# Varying a minibinder against glutaredoxin

The target is a glutaredoxin from Actinomycetota.

Target sequence: MANPADLKKEPLVQIYSRQNCHLCQEAEGIVREVIKDLAFRLEIIYIDGDQELERLYGEEVPVTLINGAKHDYFRVDKKRFSEAILRQHQ

Starting binder sequence: GELPEDLDELARRVLDFLRRRYGDDVEMVIDSDNRYVFFLGEGDPRHVSVFRKKGEPPRVLLRDRRTGEYTDLREAILRQ

Predicted starting complex, target first:
Amino acid sequence: MANPADLKKEPLVQIYSRQNCHLCQEAEGIVREVIKDLAFRLEIIYIDGDQELERLYGEEVPVTLINGAKHDYFRVDKKRFSEAILRQHQ
Amino acid sequence: GELPEDLDELARRVLDFLRRRYGDDVEMVIDSDNRYVFFLGEGDPRHVSVFRKKGEPPRVLLRDRRTGEYTDLREAILRQ
């Protein structure tokens, strides 16, 4: 049986991020450019002060996930990301 | 020997090492006061980070996104 997330047409994009992180800001910016043209949901999760999230993602931020699967870390390439989003709609 | 405690000095040494090994397309990004990230070329899935956690010595790690594995480059840097 599909769970509620599976019933939505739009992919979920999550970015695990940190305050004062230039690469995080760049990745967020690229993703926000793409959302103007392609449909997906976006959640920015700041790991600052969260001990478990720091343990899981602290050495890799920014980490961009599409529907729970790691898409990229440290950077987002606009073309590659756009293509990955389009594949999720098929 | 030991890696430099000064992160800027370490990052410059790492940049030189990476460019000798991987070529001039290596890009260095100053991400924060505590992290530098190196990209090894357009289309290359590998990245190197130079960082320091509070109270710990600096680390230099190479990650290969294709395999998910990482390599500590400390000894390779020290040999140069």

All structures and outcomes here are computed predictions, with no measurement of binding behind them.

## 1. R63V

Binder R63, on strand 4, lies against target E60 and Y73 and forms a salt bridge with E60. With valine here, the variant is inferior by the score to the starting design, which remains the reference. No reliable binding pose is predicted. Valine gives up both charge and reach, and this variant alone cannot tell us which matters.

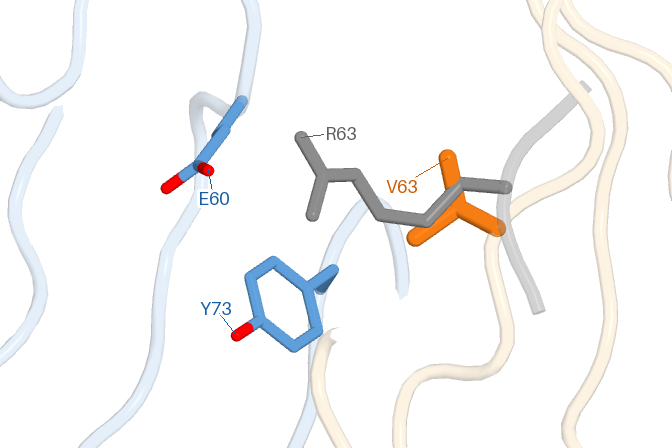
R63V beside target E60 and Y73, with the old side chain in gray, the new one in orange and target residues in blue. Only one of the repeated predictions is pictured each time, with dashes for its possible hydrogen bonds; the text goes by what most predictions agree on, which may be fewer bonds.

## 2. E27I

On strand 1, isoleucine replaces binder E27, the salt-bridge partner of target R75. By the score, this variant is inferior to the reference and is set aside. Its placement on the target is uncertain, plausibly because a hydrocarbon side chain cannot pair with the arginine's charge.

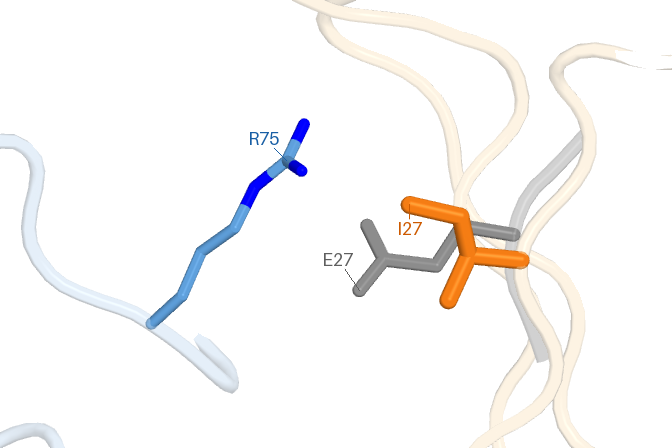
E27I shown with target R75.

## 3. E27L

Leucine now takes the place of binder E27 opposite target R75. The result is again inferior by the score, with no dependable pose. Since two differently branched hydrophobic residues fare alike, the missing carboxylate is a likelier cause than side-chain shape.

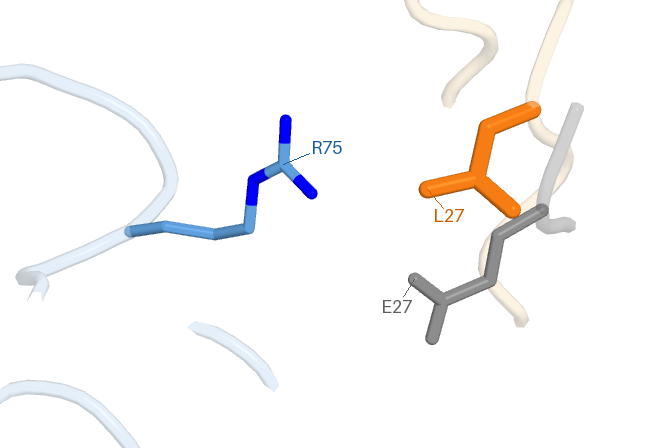
E27L shown with target R75.

## 4. F39V

Binder F39 projects from strand 2 and rests against target L23, F74 and R75. Substituting valine gives a design that is inferior by the score, and the complex cannot be modelled with confidence. Valine suits a strand, but it is probably too short to span the surface that the ring covers.

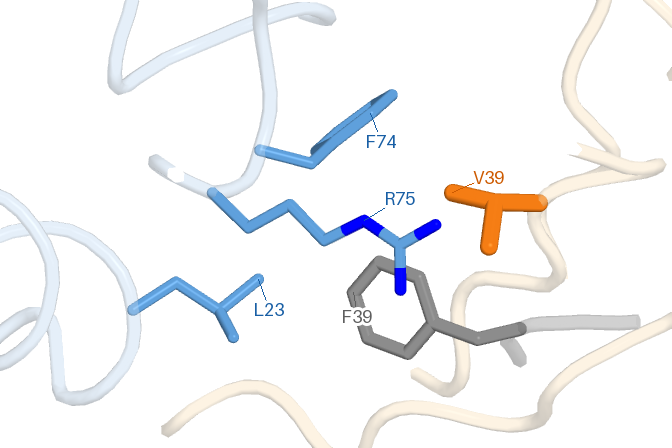
F39V among target L23, F74 and R75.

## 5. F39A

Alanine trims binder F39 to a methyl group, removing the ring that meets target L23, F74 and R75. This variant also proves inferior by the score. There is no trustworthy pose to inspect, though I would expect so small a residue to leave the target's nonpolar patch partly uncovered.

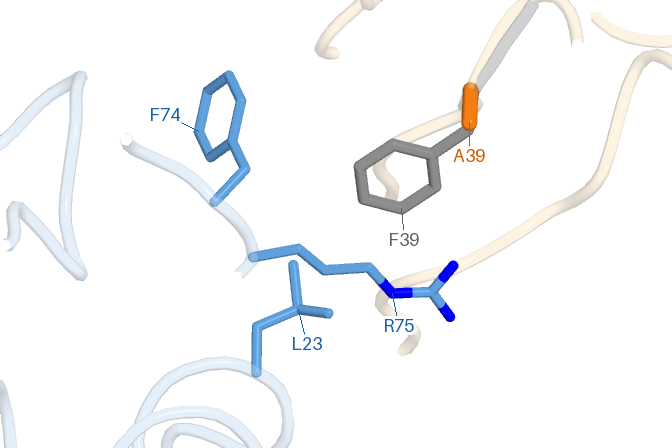
F39A laid onto the reference pose, with target L23, F74 and R75.

## 6. F39R

Here arginine stands in for binder F39, next to target L23, F74 and R75. The score places the variant as inferior to the reference, and its docking is unresolved. Length alone apparently does not suffice: arginine would bring a charge onto a hydrophobic surface, close to the like charge of target R75.

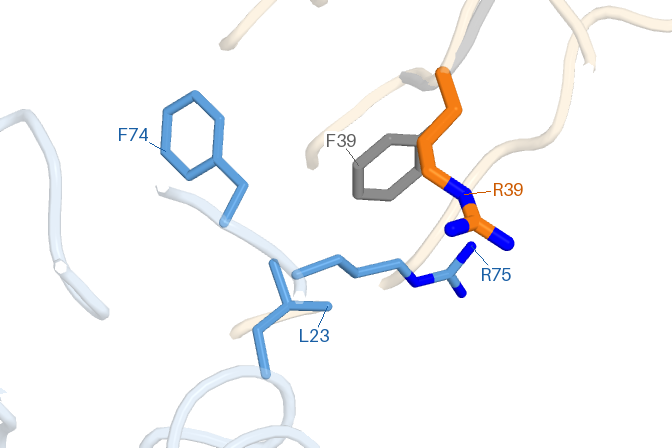
F39R superposed on the reference pose, with target L23, F74 and R75.

## 7. F39L

Leucine offers an aliphatic alternative to the binder F39 ring and its contacts with target L23, F74 and R75. It too is inferior by the score, so phenylalanine stays. No convincing pose emerges. Taken together, the substitutions here suggest that the site prefers a broad, flat aromatic face to hydrophobicity alone.

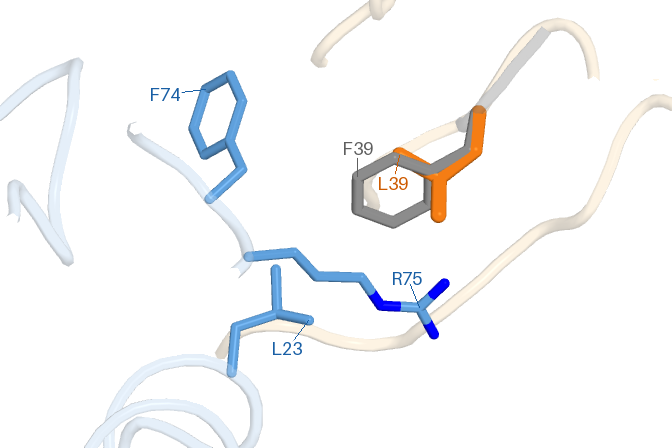
F39L overlaid on the reference pose, with target L23, F74 and R75.

## 8. R63F

Phenylalanine replaces binder R63, which touches target Y73 and pairs with target E60. This variant is superior by the score and becomes the reference.

The new ring sits against target Y73 and F74. Elsewhere, binder R65 gains contact with target R80, and binder Y70 hydrogen-bonds to target E60. Valine and phenylalanine both give up the salt bridge, so their opposite outcomes probably reflect size and shape: the ring can reach the target's aromatic pair, where valine would fall short.

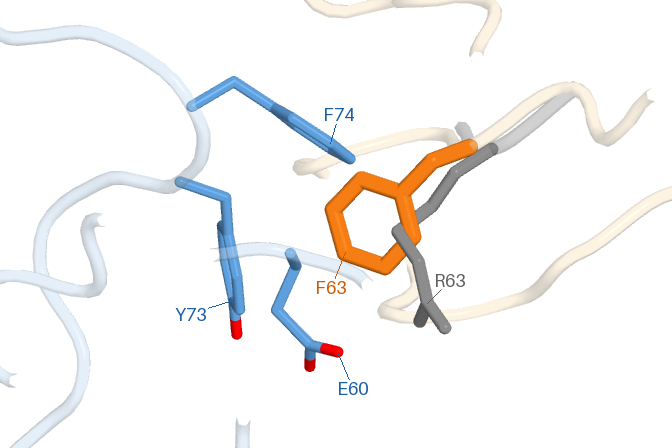
R63F with target E60, Y73 and F74.

## 9. F51K

Binder F51, on strand 3, leans on target E59. With lysine in its place, the variant is about level by the score, and the reference keeps F51.

The lysine forms a salt bridge with target E59 and a hydrogen bond to the backbone of target G58, but it also approaches the positive charge of target R18. That repulsion and the loss of ring packing may offset the new polar contacts.

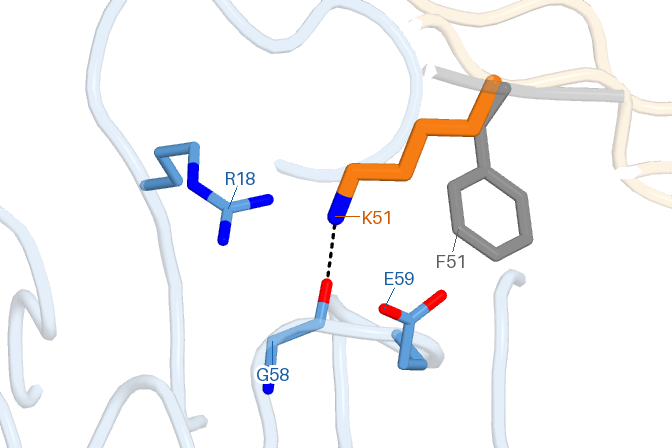
F51K with target R18, G58 and E59.

## 10. R35S

Binder R35, on strand 2, lies along target V61 and hydrogen-bonds to its backbone, while sitting near the like-charged target R18. Shortening it to serine makes the design far inferior by the score, and no well-defined complex is predicted. Any relief of repulsion seems to be outweighed by the loss of a side chain long enough to reach the target's main chain.

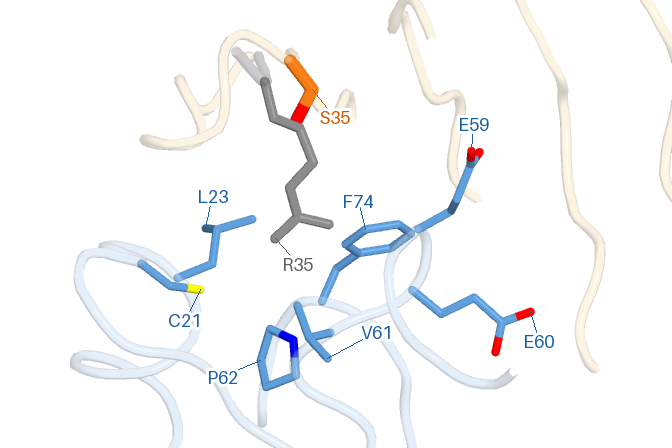
R35S with target C21, L23, E59, E60, V61, P62 and F74.

## 11. V37L

Binder V37, also on strand 2, nestles against target L23 and F74. The leucine variant, larger by one carbon, is inferior by the score and is not kept.

Leucine retains target F74 but loses L23, and the binder shifts. Binder R35 leaves target V61 for a salt bridge with target E59, which binder F63 and Y70 now also touch, while binder F39 loses target R75. The extra bulk likely displaces the sheet, and the new contacts do not appear to make up for the old.

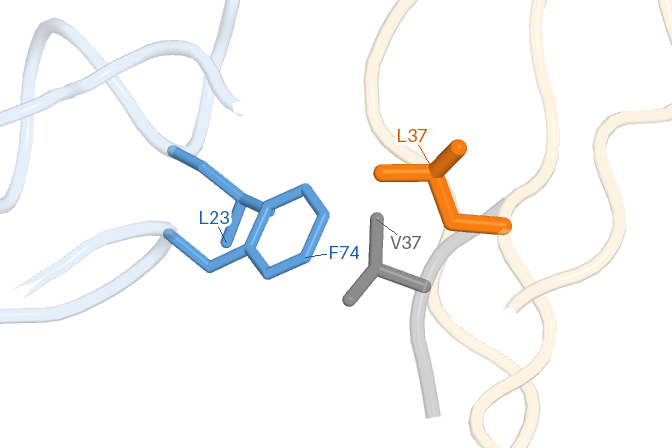
V37L beside target L23 and F74.

## 12. E27L

Leucine again replaces binder E27, the partner of target R75, this time in the reference carrying R63F. By the score the variant is far inferior, and it has no reliable pose. The aromatic contacts at binder position 63 do not seem to make this salt bridge dispensable.

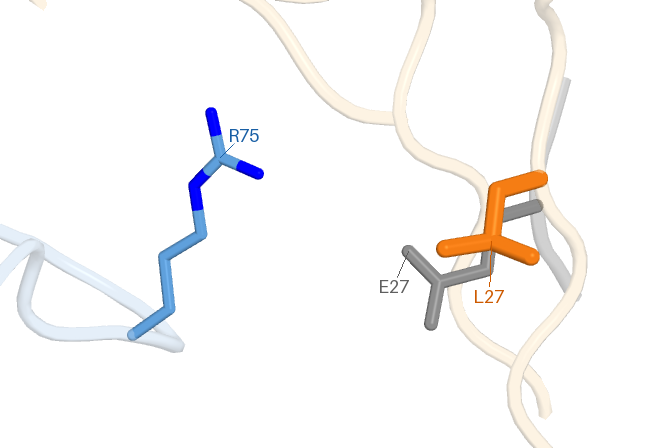
E27L in the R63F background, with target R75.

## 13. S49Y

Binder S49, on strand 3, only grazes target F74. Tyrosine at this position yields a variant far inferior by the score. With the binder's placement uncertain, no new contacts can explain the result. One possibility is that the space between the sheet and the target is too tight for a phenol ring.

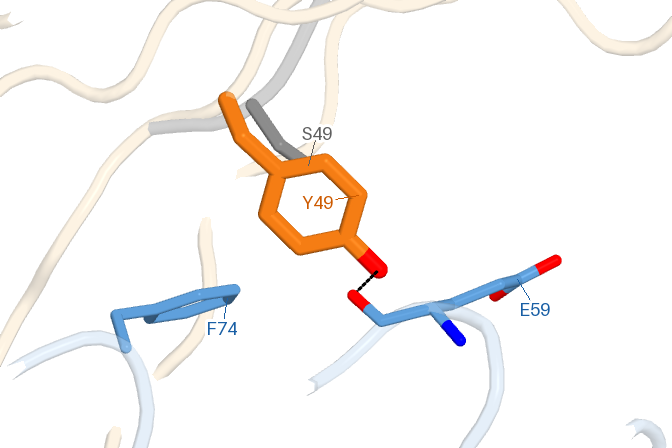
S49Y with target E59 and F74.

## 14. F39L

The leucine substitution at binder F39 returns, now alongside R63F, where the original ring still contacts target L23, F74 and R75. It comes out far inferior by the score, without a credible docked arrangement. Binder F63 also touches target F74, but apparently cannot cover for the ring at position 39.

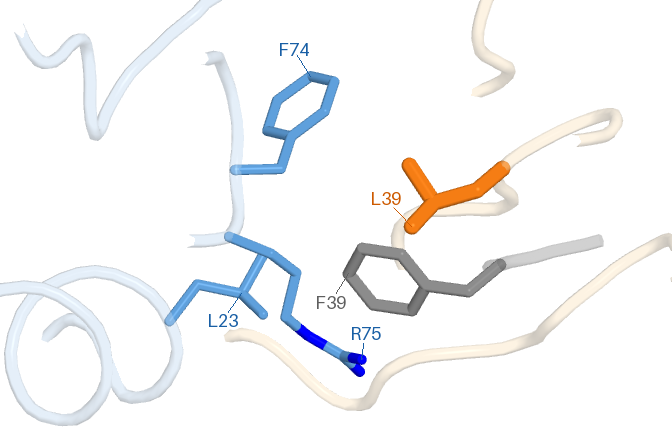
F39L in the R63F background, with target L23, F74 and R75.

## 15. K53N

From a binder loop, K53 makes a salt bridge with target E59. Changing it to asparagine leaves the design far inferior by the score, and the prediction settles on no clear pose. Asparagine is shorter and neutral, so it may remove a charge pairing on which this particular reference depends.

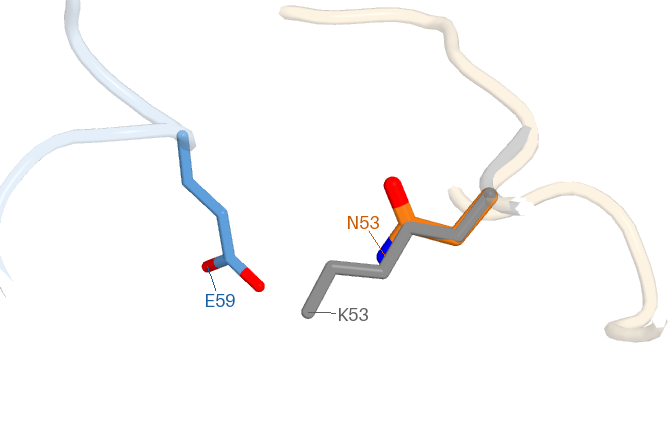
K53N laid onto the reference pose, with target E59.

## 16. Y70K

Binder Y70, on strand 5, hydrogen-bonds to target E60. The lysine variant is far superior by the score, and the reference now carries R63F/Y70K.

K70 forms salt bridges with both target E59 and E60 and lies against E60. Binder S49 closes onto target F74, and binder F63 trades target Y73 for contact with E59 and E60. A flexible, positive side chain probably complements these adjacent carboxylates better than a neutral hydroxyl, and it restores the pairing with target E60 that R63F removed.

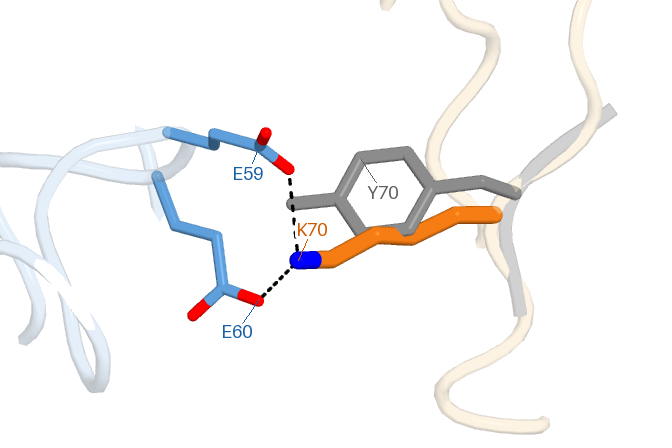
Y70K with target E59 and E60.

## 17. H47V

On strand 3, valine replaces binder H47, which rests on target F74. By the score this variant is far superior, making R63F/Y70K/H47V the reference.

V47 still touches target F74, and the contact changes occur around it. Binder F63 regains target Y73 and leaves E59. Binder R65 gains a hydrogen bond to the backbone of target Y73, loses its packing against target D72 while keeping that salt bridge, and no longer sits near the like charge of target R80. A compact, nonpolar residue that favors strands may suit the F74 surface and let its neighbors settle more comfortably.

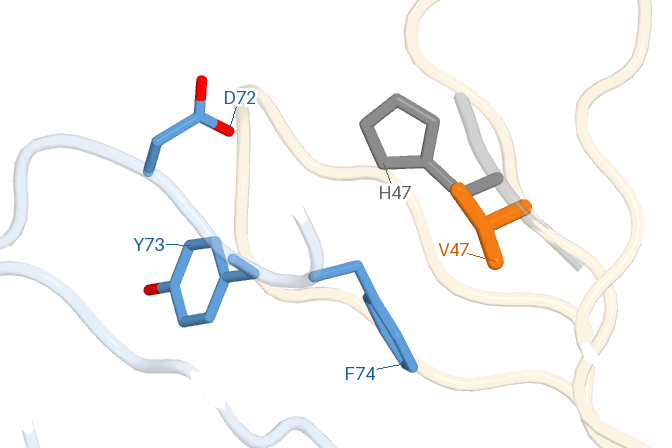
H47V with target D72, Y73 and F74.

## 18. K53I

Isoleucine replaces binder K53, which in this reference lies against target E59 and forms a salt bridge with it. The variant is essentially unchanged by the score, so the reference retains lysine.

I53 makes no persistent contact with the target. The contrast with K53N may arise because binder K70 now also pairs with target E59, making K53 less important. Both the substituted residue and the background differ, however, so that explanation is tentative.

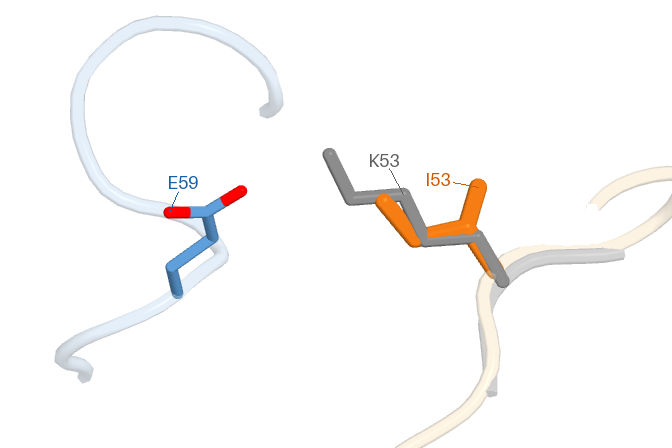
K53I shown with target E59.

## The final design and what the target wants

The best design carries H47V/R63F/Y70K. It is far superior to the start by the score, and its interface is predicted with confidence.

Final binder sequence: GELPEDLDELARRVLDFLRRRYGDDVEMVIDSDNRYVFFLGEGDPRVVSVFRKKGEPPRVLLFDRRTGEKTDLREAILRQ

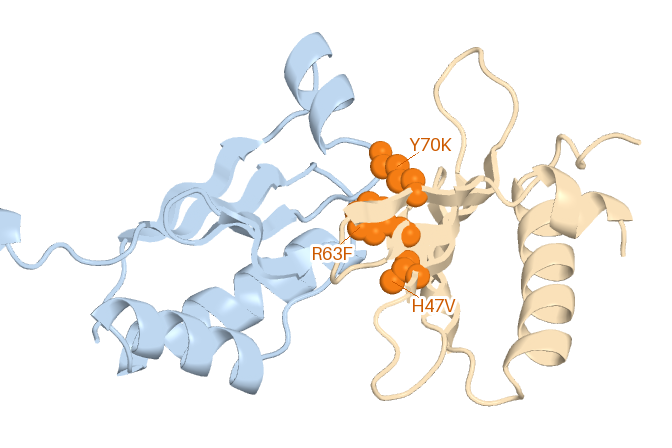
The whole final complex, with the target in pale blue, the binder in pale orange and the H47V/R63F/Y70K side chains as orange spheres.

The predictions favor a closely fitted, mostly nonpolar sheet over target L23, Y73 and F74. On the binder, that means aromatic rings at 39 and 63, compact valines at 37 and 47, and a small residue at 49. Binder V29 touches target L23, and binder D31 hydrogen-bonds to the backbone of target H22 and L23, although no variant tests either position.

Around this patch, they favor complementary charges: binder E27 against target R75, and binder K70 against target E59 and E60. Binder K53 and R59 also pair with target E59, and binder R65 with target D72, though R59 and R65 are likewise untested. Binder position 35 appears to need a long hydrogen-bond donor, such as arginine, to reach the backbone of target V61. Binder position 51 accepts phenylalanine or lysine, and 53 tolerates isoleucine in the final background.

For predicted binding, the binder changes to avoid are replacing the acid at 27 with a hydrophobe, removing the ring at 39, cutting back the side chains at 35 or 63, and adding bulk at 37 or 49. Giving up the charge at 53 also looks risky unless a residue such as binder K70 is there to meet target E59.